Researcher: The target is a DNA-binding ferritin-like protein of the Dps family, from Micromonosporaceae, possibly just one domain of it. The binder is a 66-residue minibinder.

Target sequence: MGIQDIVEGKKQWRAHVARVKALPPDYQIVYKEMQKYLFKVGPIDLADGRLLPEIVDFFEEGVASGKGVLELIGKDVAAFCDDLIKDTRTYADVYQESISANPGTAEK

Starting design: SEEEEESDDDEDQLELMRLFMRFMARFYEILRDAIENGGASDEFIEEIMRILEALYNFFARIFMPP

The two are predicted to dock like this:
Amino acid sequence: MGIQDIVEGKKQWRAHVARVKALPPDYQIVYKEMQKYLFKVGPIDLADGRLLPEIVDFFEEGVASGKGVLELIGKDVAAFCDDLIKDTRTYADVYQESISANPGTAEK
Amino acid sequence: SEEEEESDDDEDQLELMRLFMRFMARFYEILRDAIENGGASDEFIEEIMRILEALYNFFARIFMPP
Repeated sequence: MGIQDIVEGKKQWRAHVARVKALPPDYQIVYKEMQKYLFKVGPIDLADGRLLPEIVDFFEEGVASGKGVLELIGKDVAAFCDDLIKDTRTYADVYQESISANPGTAEK
Repeated sequence: SEEEEESDDDEDQLELMRLFMRFMARFYEILRDAIENGGASDEFIEEIMRILEALYNFFARIFMPP
């Protein structure tokens, strides 16, 4: 089970990367910006491996609809990402909880 | 797979690895501070450990052989 799951996961990730590279250039640029933003914000959903493929699912729908990437998500990429992850905790949330529970923690 | 045209893929994978390691490092700092200060619940510590484990499993699926 474990070895087969790892092999399947790797195939899924390579397919995901191929899907990104098949997007129009404007979509690819925004995807990379979103990925970077999400890793900086640190939503814990990122760790389950489903967030990034779901973004590509949405982008592919926009391409099929004939939309440019900013027409699809708006001009504020960060605002779109914030809405996407609004139901999950982020690094900042977890950090704030840690300093509220542990007042001896160094800088906030 | 595309052997000769993977220069951009290598840069993308390297950037992803750096982002992932930075992400993990931040949660490690939270874990370390929680353990050192002793005020955090066992449940909180376990949650941070689970986040780190999930990040490692994600990394292994992308970068490590089976």

How does it sit?

Modeller: All structures and effects on binding here come from prediction, with no laboratory measurement behind them. The binder lays two helices against the target. On the first, D9 and D12 form salt bridges with target K21 and K32, L16, L19 and F20 gather around target F39, and F27 and I30 lie against target Y91 and V94. The second helix runs from target V94 and R89 past I44 and A47 to W13. This design is the incumbent until a mutant beats it.

Researcher: Binder F23 rests on target G42 and L46, and I30 on target Y91, V94 and Y95. Would F to V at position 23 with I to Y at position 30 be an upgrade?

Modeller: No, a predicted downgrade, with no reliable placement on the target. Valine may leave a gap, or tyrosine may crowd its neighbours.

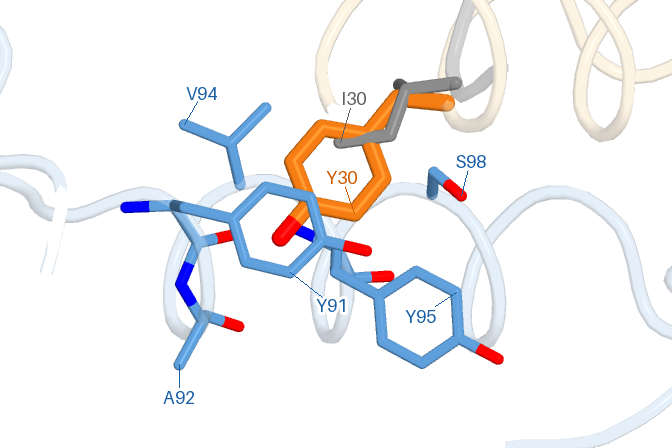
I to Y at position 30, overlaid on the incumbent's pose near target Y91, V94 and Y95, with the old side chain gray, the new one orange and target residues blue. Here and below, any dashes link polar atoms that lie close in one sampled model; the discussion ignores those that don't recur across predictions.

Researcher: Binder D12 pairs with target K32, and the backbone of M64 hydrogen-bonds to target K10. Should I prioritize D to W at position 12 with M to E at position 64?

Modeller: No, predicted binding falls, and the pose becomes uncertain. Tryptophan cannot form the salt bridge, a plausible cost, though either substitution could be responsible.

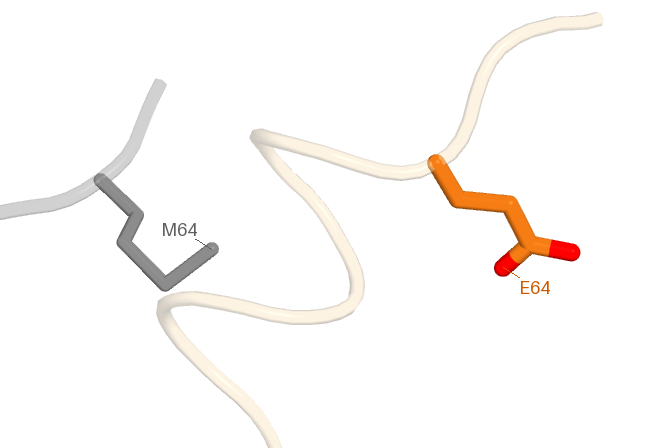
M to E at position 64, overlaid on the incumbent's pose, with no target residue close enough to draw.

Researcher: Binder D8 only grazes target K21. Does D to A at position 8 strengthen binding?

Modeller: No, predicted binding roughly matches the incumbent's, so the incumbent stays. A8 makes no lasting contact, while binder F58 picks up target A47. The aspartate seems to contribute little.

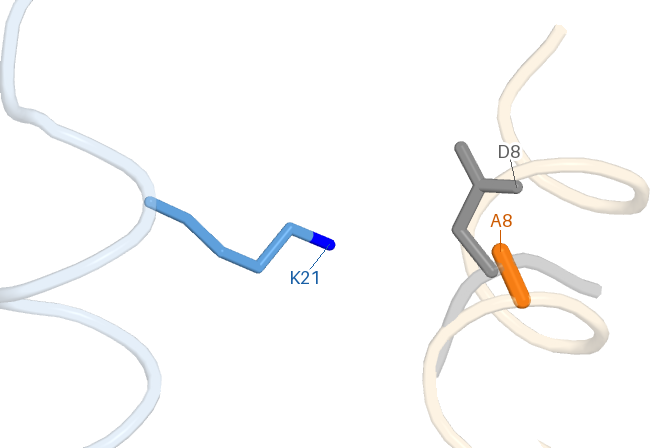
D to A at position 8, with target K21.

Researcher: Binder R26 hydrogen-bonds to the backbone of target K40 and leans on target Y91, while P66 touches target V7. What follows from R to Y at position 26 with P to E at position 66?

Modeller: Decline, as predicted. No dependable pose emerges. A rigid ring may fit poorly in the arginine's place, but the lost proline contact could matter too.

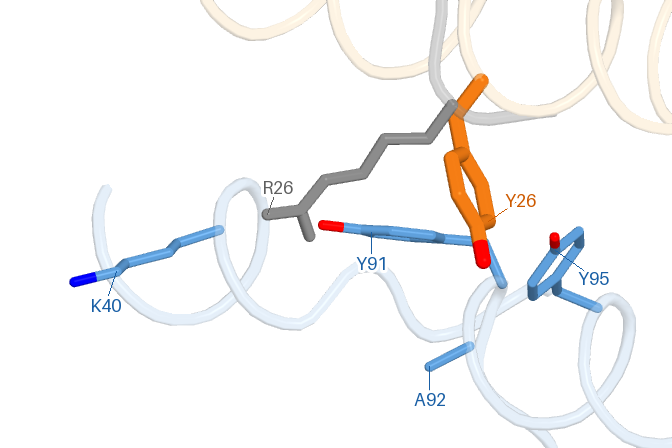
R to Y at position 26, with target K40, Y91 and Y95.

Researcher: Binder F58 lies on target G49, and M64 has its backbone bond to target K10. What is expected of F to Y at position 58 with M to G at position 64?

Modeller: Likely improved binding, and this mutant becomes the incumbent. Y58 covers target A47 as well as G49, and binder F27 gains target I44. G64 keeps the bond to K10, which needs no side chain. The broader ring contact or a more flexible tail may help, but their effects cannot be separated.

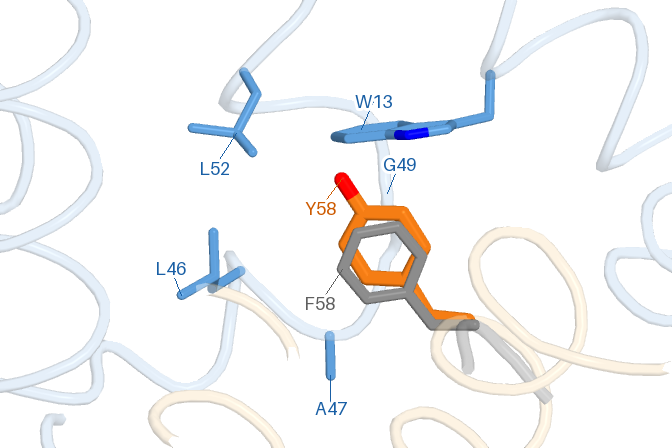
F to Y at position 58, with target L46, A47 and G49.

Researcher: Binder E53 has no persistent contact with the target. Suppose someone swaps E to K at position 53. Is that an upgrade?

Modeller: No, the prediction is more of a wash, and the incumbent stays. K53 also stays clear of the target, which probably explains why reversing the charge matters so little.

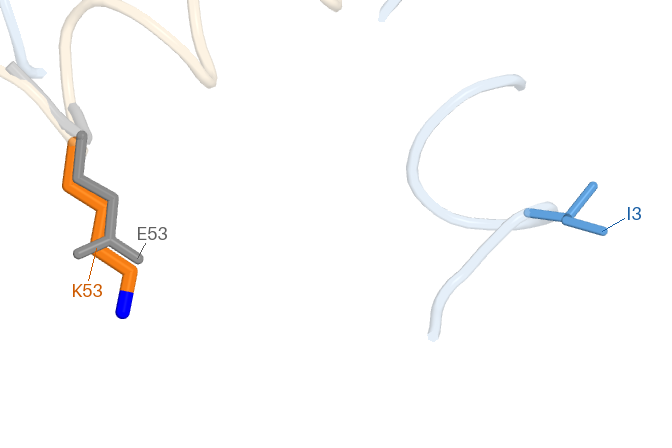
E to K at position 53, with target I3.

Researcher: Binder I62 sits against target W13. Is I to Y at position 62 worth prioritizing?

Modeller: No, expected binding falls. Y62 keeps W13, adds target G9 and hydrogen-bonds to target Q12. Yet binder R26 loses its bond to target K40, F23 loses target F39, and F27 loses target I44. The larger ring may shift the whole binder, so that local gains cost contacts farther away.

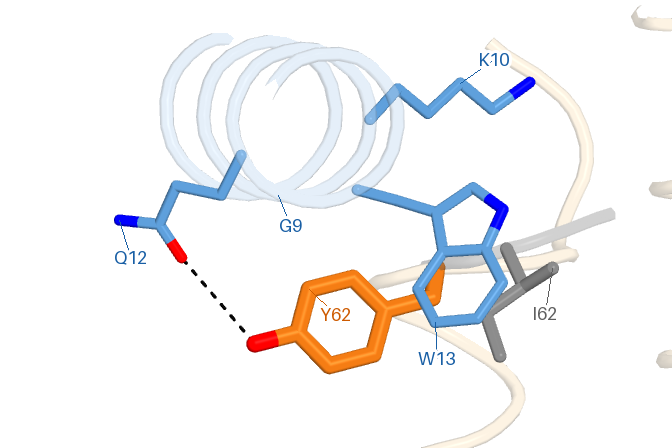
I to Y at position 62, with target G9, Q12 and W13.

Researcher: Binder E15 lies along target K36 and forms a salt bridge with it, and F20 touches target F39. Does E to F at position 15 with F to Y at position 20 give stronger binding?

Modeller: No, predicted binding weakens sharply, and the placement is unreliable. The mutant removes a charge partner and brings a hydroxyl into a hydrophobic patch. Either could hurt.

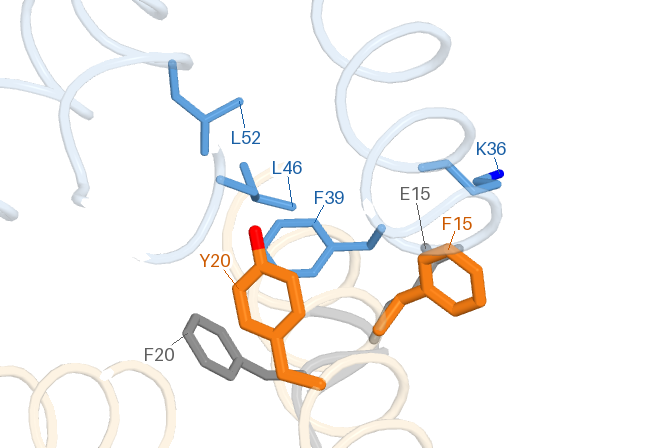
E to F at position 15 and F to Y at position 20, overlaid on the incumbent's pose near target K36, F39 and L46.

Researcher: Binder L55 contacts target A47, and Y58 covers target A47 and G49. What is your forecast for L to M at position 55 with Y to A at position 58?

Modeller: Decline, by prediction. M55 still reaches A47, but A58 hardly brushes it and leaves G49. Small target residues offer a surface that a broad ring can cover, so losing the ring is the likelier cause.

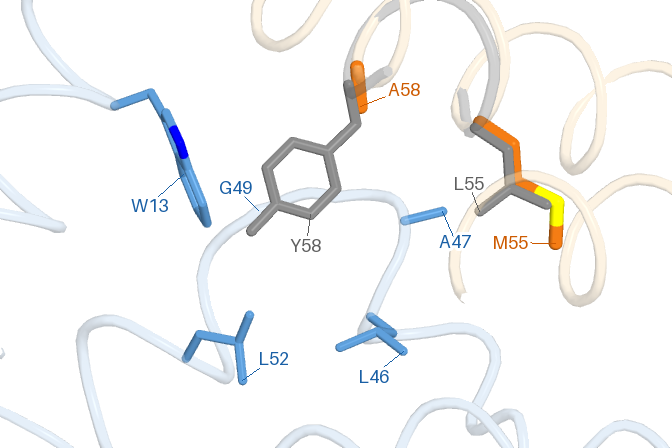
L to M at position 55 and Y to A at position 58, with target A47 and G49.

Researcher: Binder E47 forms a salt bridge with target R89 but also sits near the negatively charged target E97. N57 makes no steady contact. What do you expect from E to N at position 47 with N to K at position 57?

Modeller: Likely impaired binding, by a large margin, with no trustworthy pose. I suspect that losing the bridge outweighs any relief from repulsion, although the lysine is not ruled out.

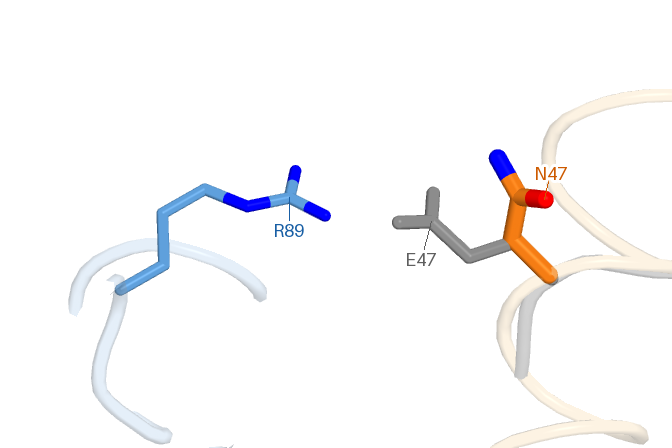
E to N at position 47, with target R89.

Researcher: Binder F44 rests on target V94 and S98. Would F to Y at position 44 be an upgrade?

Modeller: No, a predicted downgrade. Y44 keeps S98 but loses V94. Only a hydroxyl is added, so accommodating that polar group probably pulls the ring off the valine.

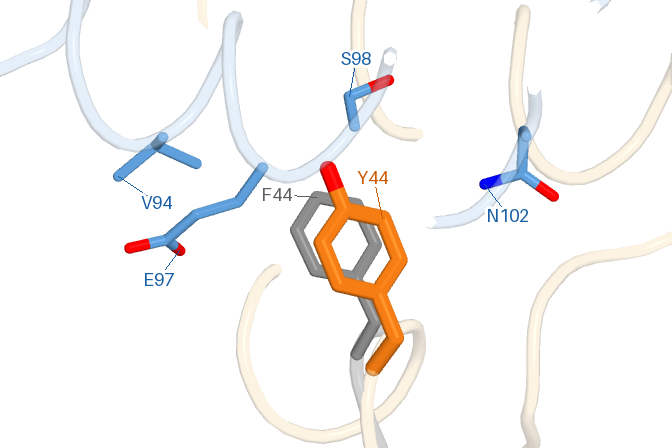
F to Y at position 44, with target V94, E97 and S98.

Researcher: Binder R61 touches target G9. Should I prioritize R to I at position 61?

Modeller: Yes, predicted binding rises, and this is the new incumbent. I61 nestles against target I6, G9 and W13, and its backbone hydrogen-bonds to target K10. A compact hydrophobic side chain probably suits this patch better than a long charged one. Elsewhere, binder D9 gains a salt bridge to target K32 and D12 one to target K36, while some packing is lost, including binder L16 against W13.

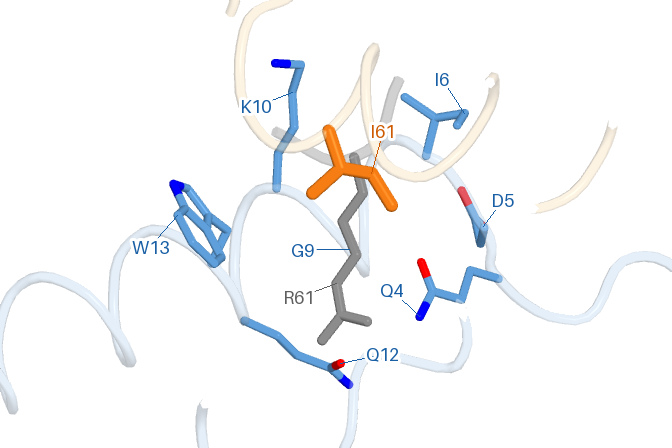
R to I at position 61, with target I6, G9, K10 and W13.

Researcher: Binder L16 now contacts target Q35, K36 and F39, while R26 holds target Y91 and the backbone of target K40. Does L to W at position 16 with R to D at position 26 strengthen binding?

Modeller: No, binding is predicted to weaken greatly. W16 loses Q35, and D26 touches target Y95 in place of its old partners. Binder E15 and L19 both let go of K36. Although binder F23, I51 and L55 gain Y91, the bulky tryptophan may disrupt the fit around K36, with the aspartate possibly contributing.

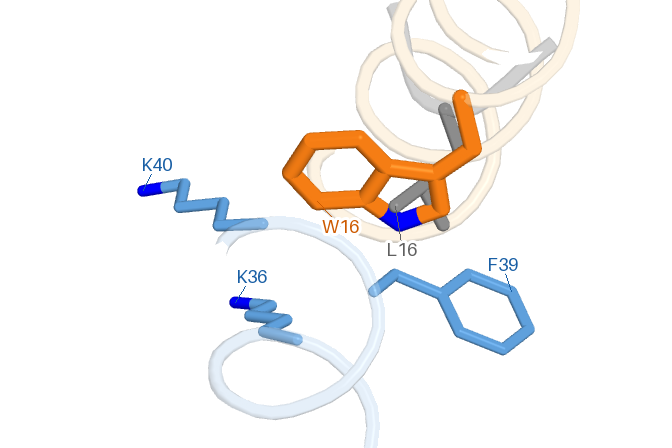
L to W at position 16, with the old binder overlaid on the new pose near target K36, F39 and K40.

Researcher: Binder R26 has those same partners, and F27 touches target I44, Y91 and V94. Give me a verdict on R to N at position 26 with F to M at position 27.

Modeller: Improvement, in the prediction, making this the incumbent. N26 lies against Y91 and hydrogen-bonds to it, M27 keeps only Y91, and binder F23 gains it. Binder E47 is no longer close to target E97, though some contacts with target N102 and T105 disappear. The smaller pair may seat Y91 better, but neither substitution can take the credit alone.

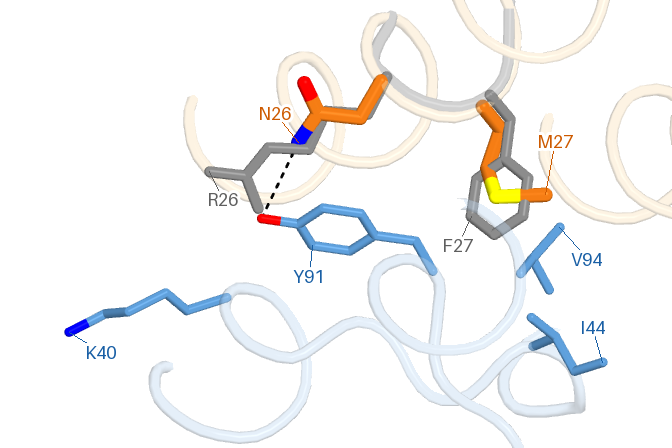
R to N at position 26 and F to M at position 27, with target I44, Y91 and V94.

Researcher: Binder F23 now spans target G42, L46 and Y91. What is the expected outcome of F to L at position 23?

Modeller: Likely much impaired binding. L23 keeps G42 and Y91 but misses L46. Binder F20 also loses L46, and I51 trades target I44 for Y91. Leucine is hydrophobic too, so the ring's size and flat shape seem to be what matters.

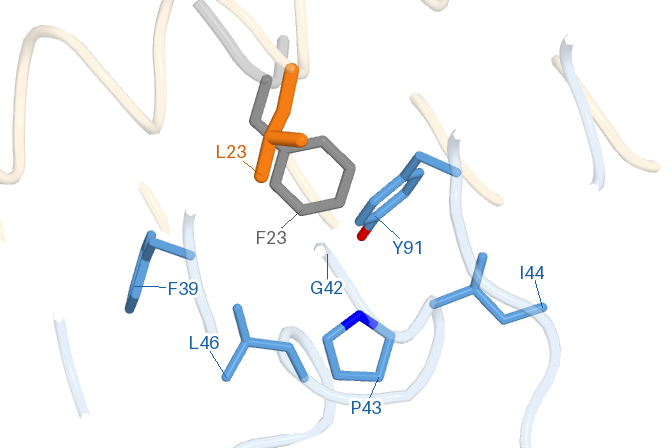
F to L at position 23, with target G42, L46 and Y91.

Researcher: Binder L19 touches target K36, F39 and K40, and F23 has the partners just named. Is L to Y at position 19 with F to M at position 23 an upgrade?

Modeller: No, a large predicted downgrade. Y19 loses K36, and M23 retains only Y91. The salt bridges from binder D12 to target K32 and from E15 to K36 also go. Valine, leucine and methionine at position 23 all appear in weaker mutants, consistent with a need for the ring, though Y19 may add to the damage.

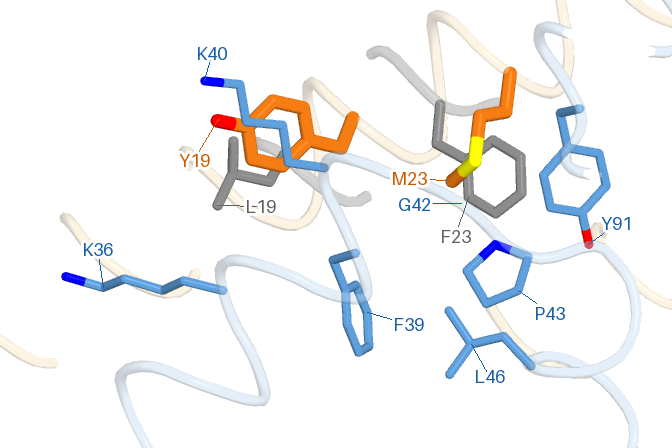
L to Y at position 19 and F to M at position 23, with target K36, F39, L46 and Y91.

Researcher: Binder N57 just brushes target I6, and the backbone of A60 hydrogen-bonds to target K10. Should N to K at position 57 with A to L at position 60 be a priority?

Modeller: Not particularly, as predicted binding is about unchanged, and the incumbent stays. K57 reaches target M1, D5 and I6, while L60 adds I6 and keeps the backbone bond. The contacts don't explain the lack of gain.

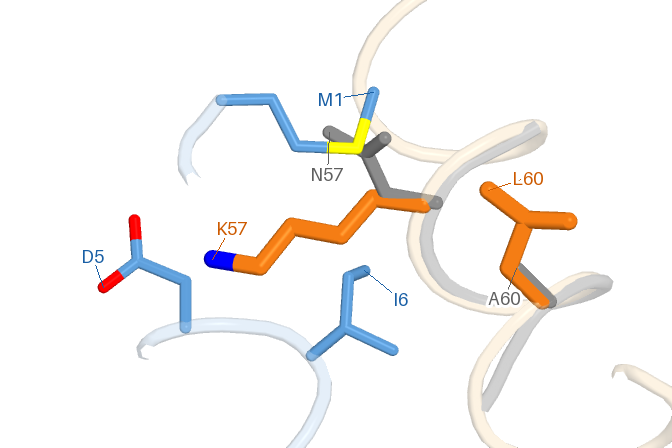
N to K at position 57 and A to L at position 60, with target M1, D5 and I6.

Researcher: Binder G39, in a loop, skims target A101 and N102, and N57 skims target I6. Does G to K at position 39 with N to K at position 57 strengthen binding?

Modeller: No, predicted binding is level with the incumbent's. K39 remains marginal, while K57 touches I6 and forms a salt bridge with target D5, perhaps too exposed to add much. K57 is tolerated in both of these mutants, which points toward the loss of binder E47 as the cause of the earlier drop.

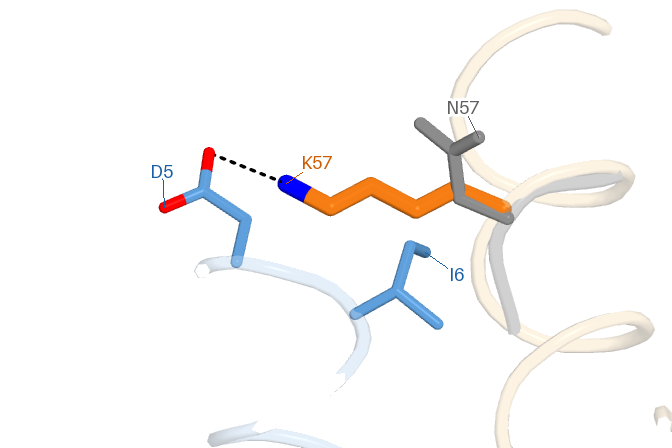
N to K at position 57, with target D5 and I6.

Researcher: Which design comes out best overall?

Modeller: The incumbent, which carries R to N at position 26, F to M at position 27, F to Y at position 58, R to I at position 61 and M to G at position 64. Its predicted binding is far better than the starting design's, and its interface is modelled with confidence.

Final design: SEEEEESDDDEDQLELMRLFMRFMANMYEILRDAIENGGASDEFIEEIMRILEALYNYFAIIFGPP

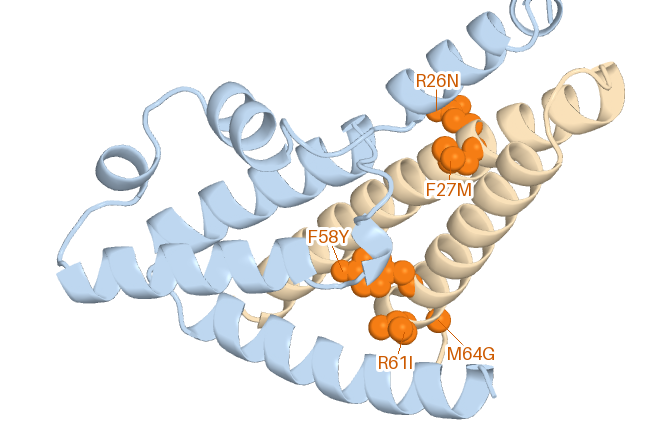
The whole final complex, with the target pale blue, the binder pale orange and side chains that differ from the start as orange spheres.

Researcher: What does this target want from a binder?

Modeller: The predictions favor a hydrophobic centre, with binder F23 across target G42, L46 and Y91, and F44 on target V94 and S98. They favor isoleucines at binder positions 61 and 62 against target W13. Evidence from paired substitutions also supports binder L16, L19 and F20 around target F39, N26 with M27 at target Y91, and a ring at position 58 over target A47 and G49.

Around that centre, the favored design sets acidic side chains against basic ones: binder D9, D12 and E15 face target K32 and K36, and E47 faces target R89. Backbone bonds from the binder's tail hold target K10.

The predictions argue against shrinking binder F23, putting tyrosine at position 44 or 62 and, less certainly, enlarging L16 or L19 or removing those acidic partners. The substitutions at binder positions 8, 39, 53, 57 and 60 offer little predicted gain, even where they add contacts.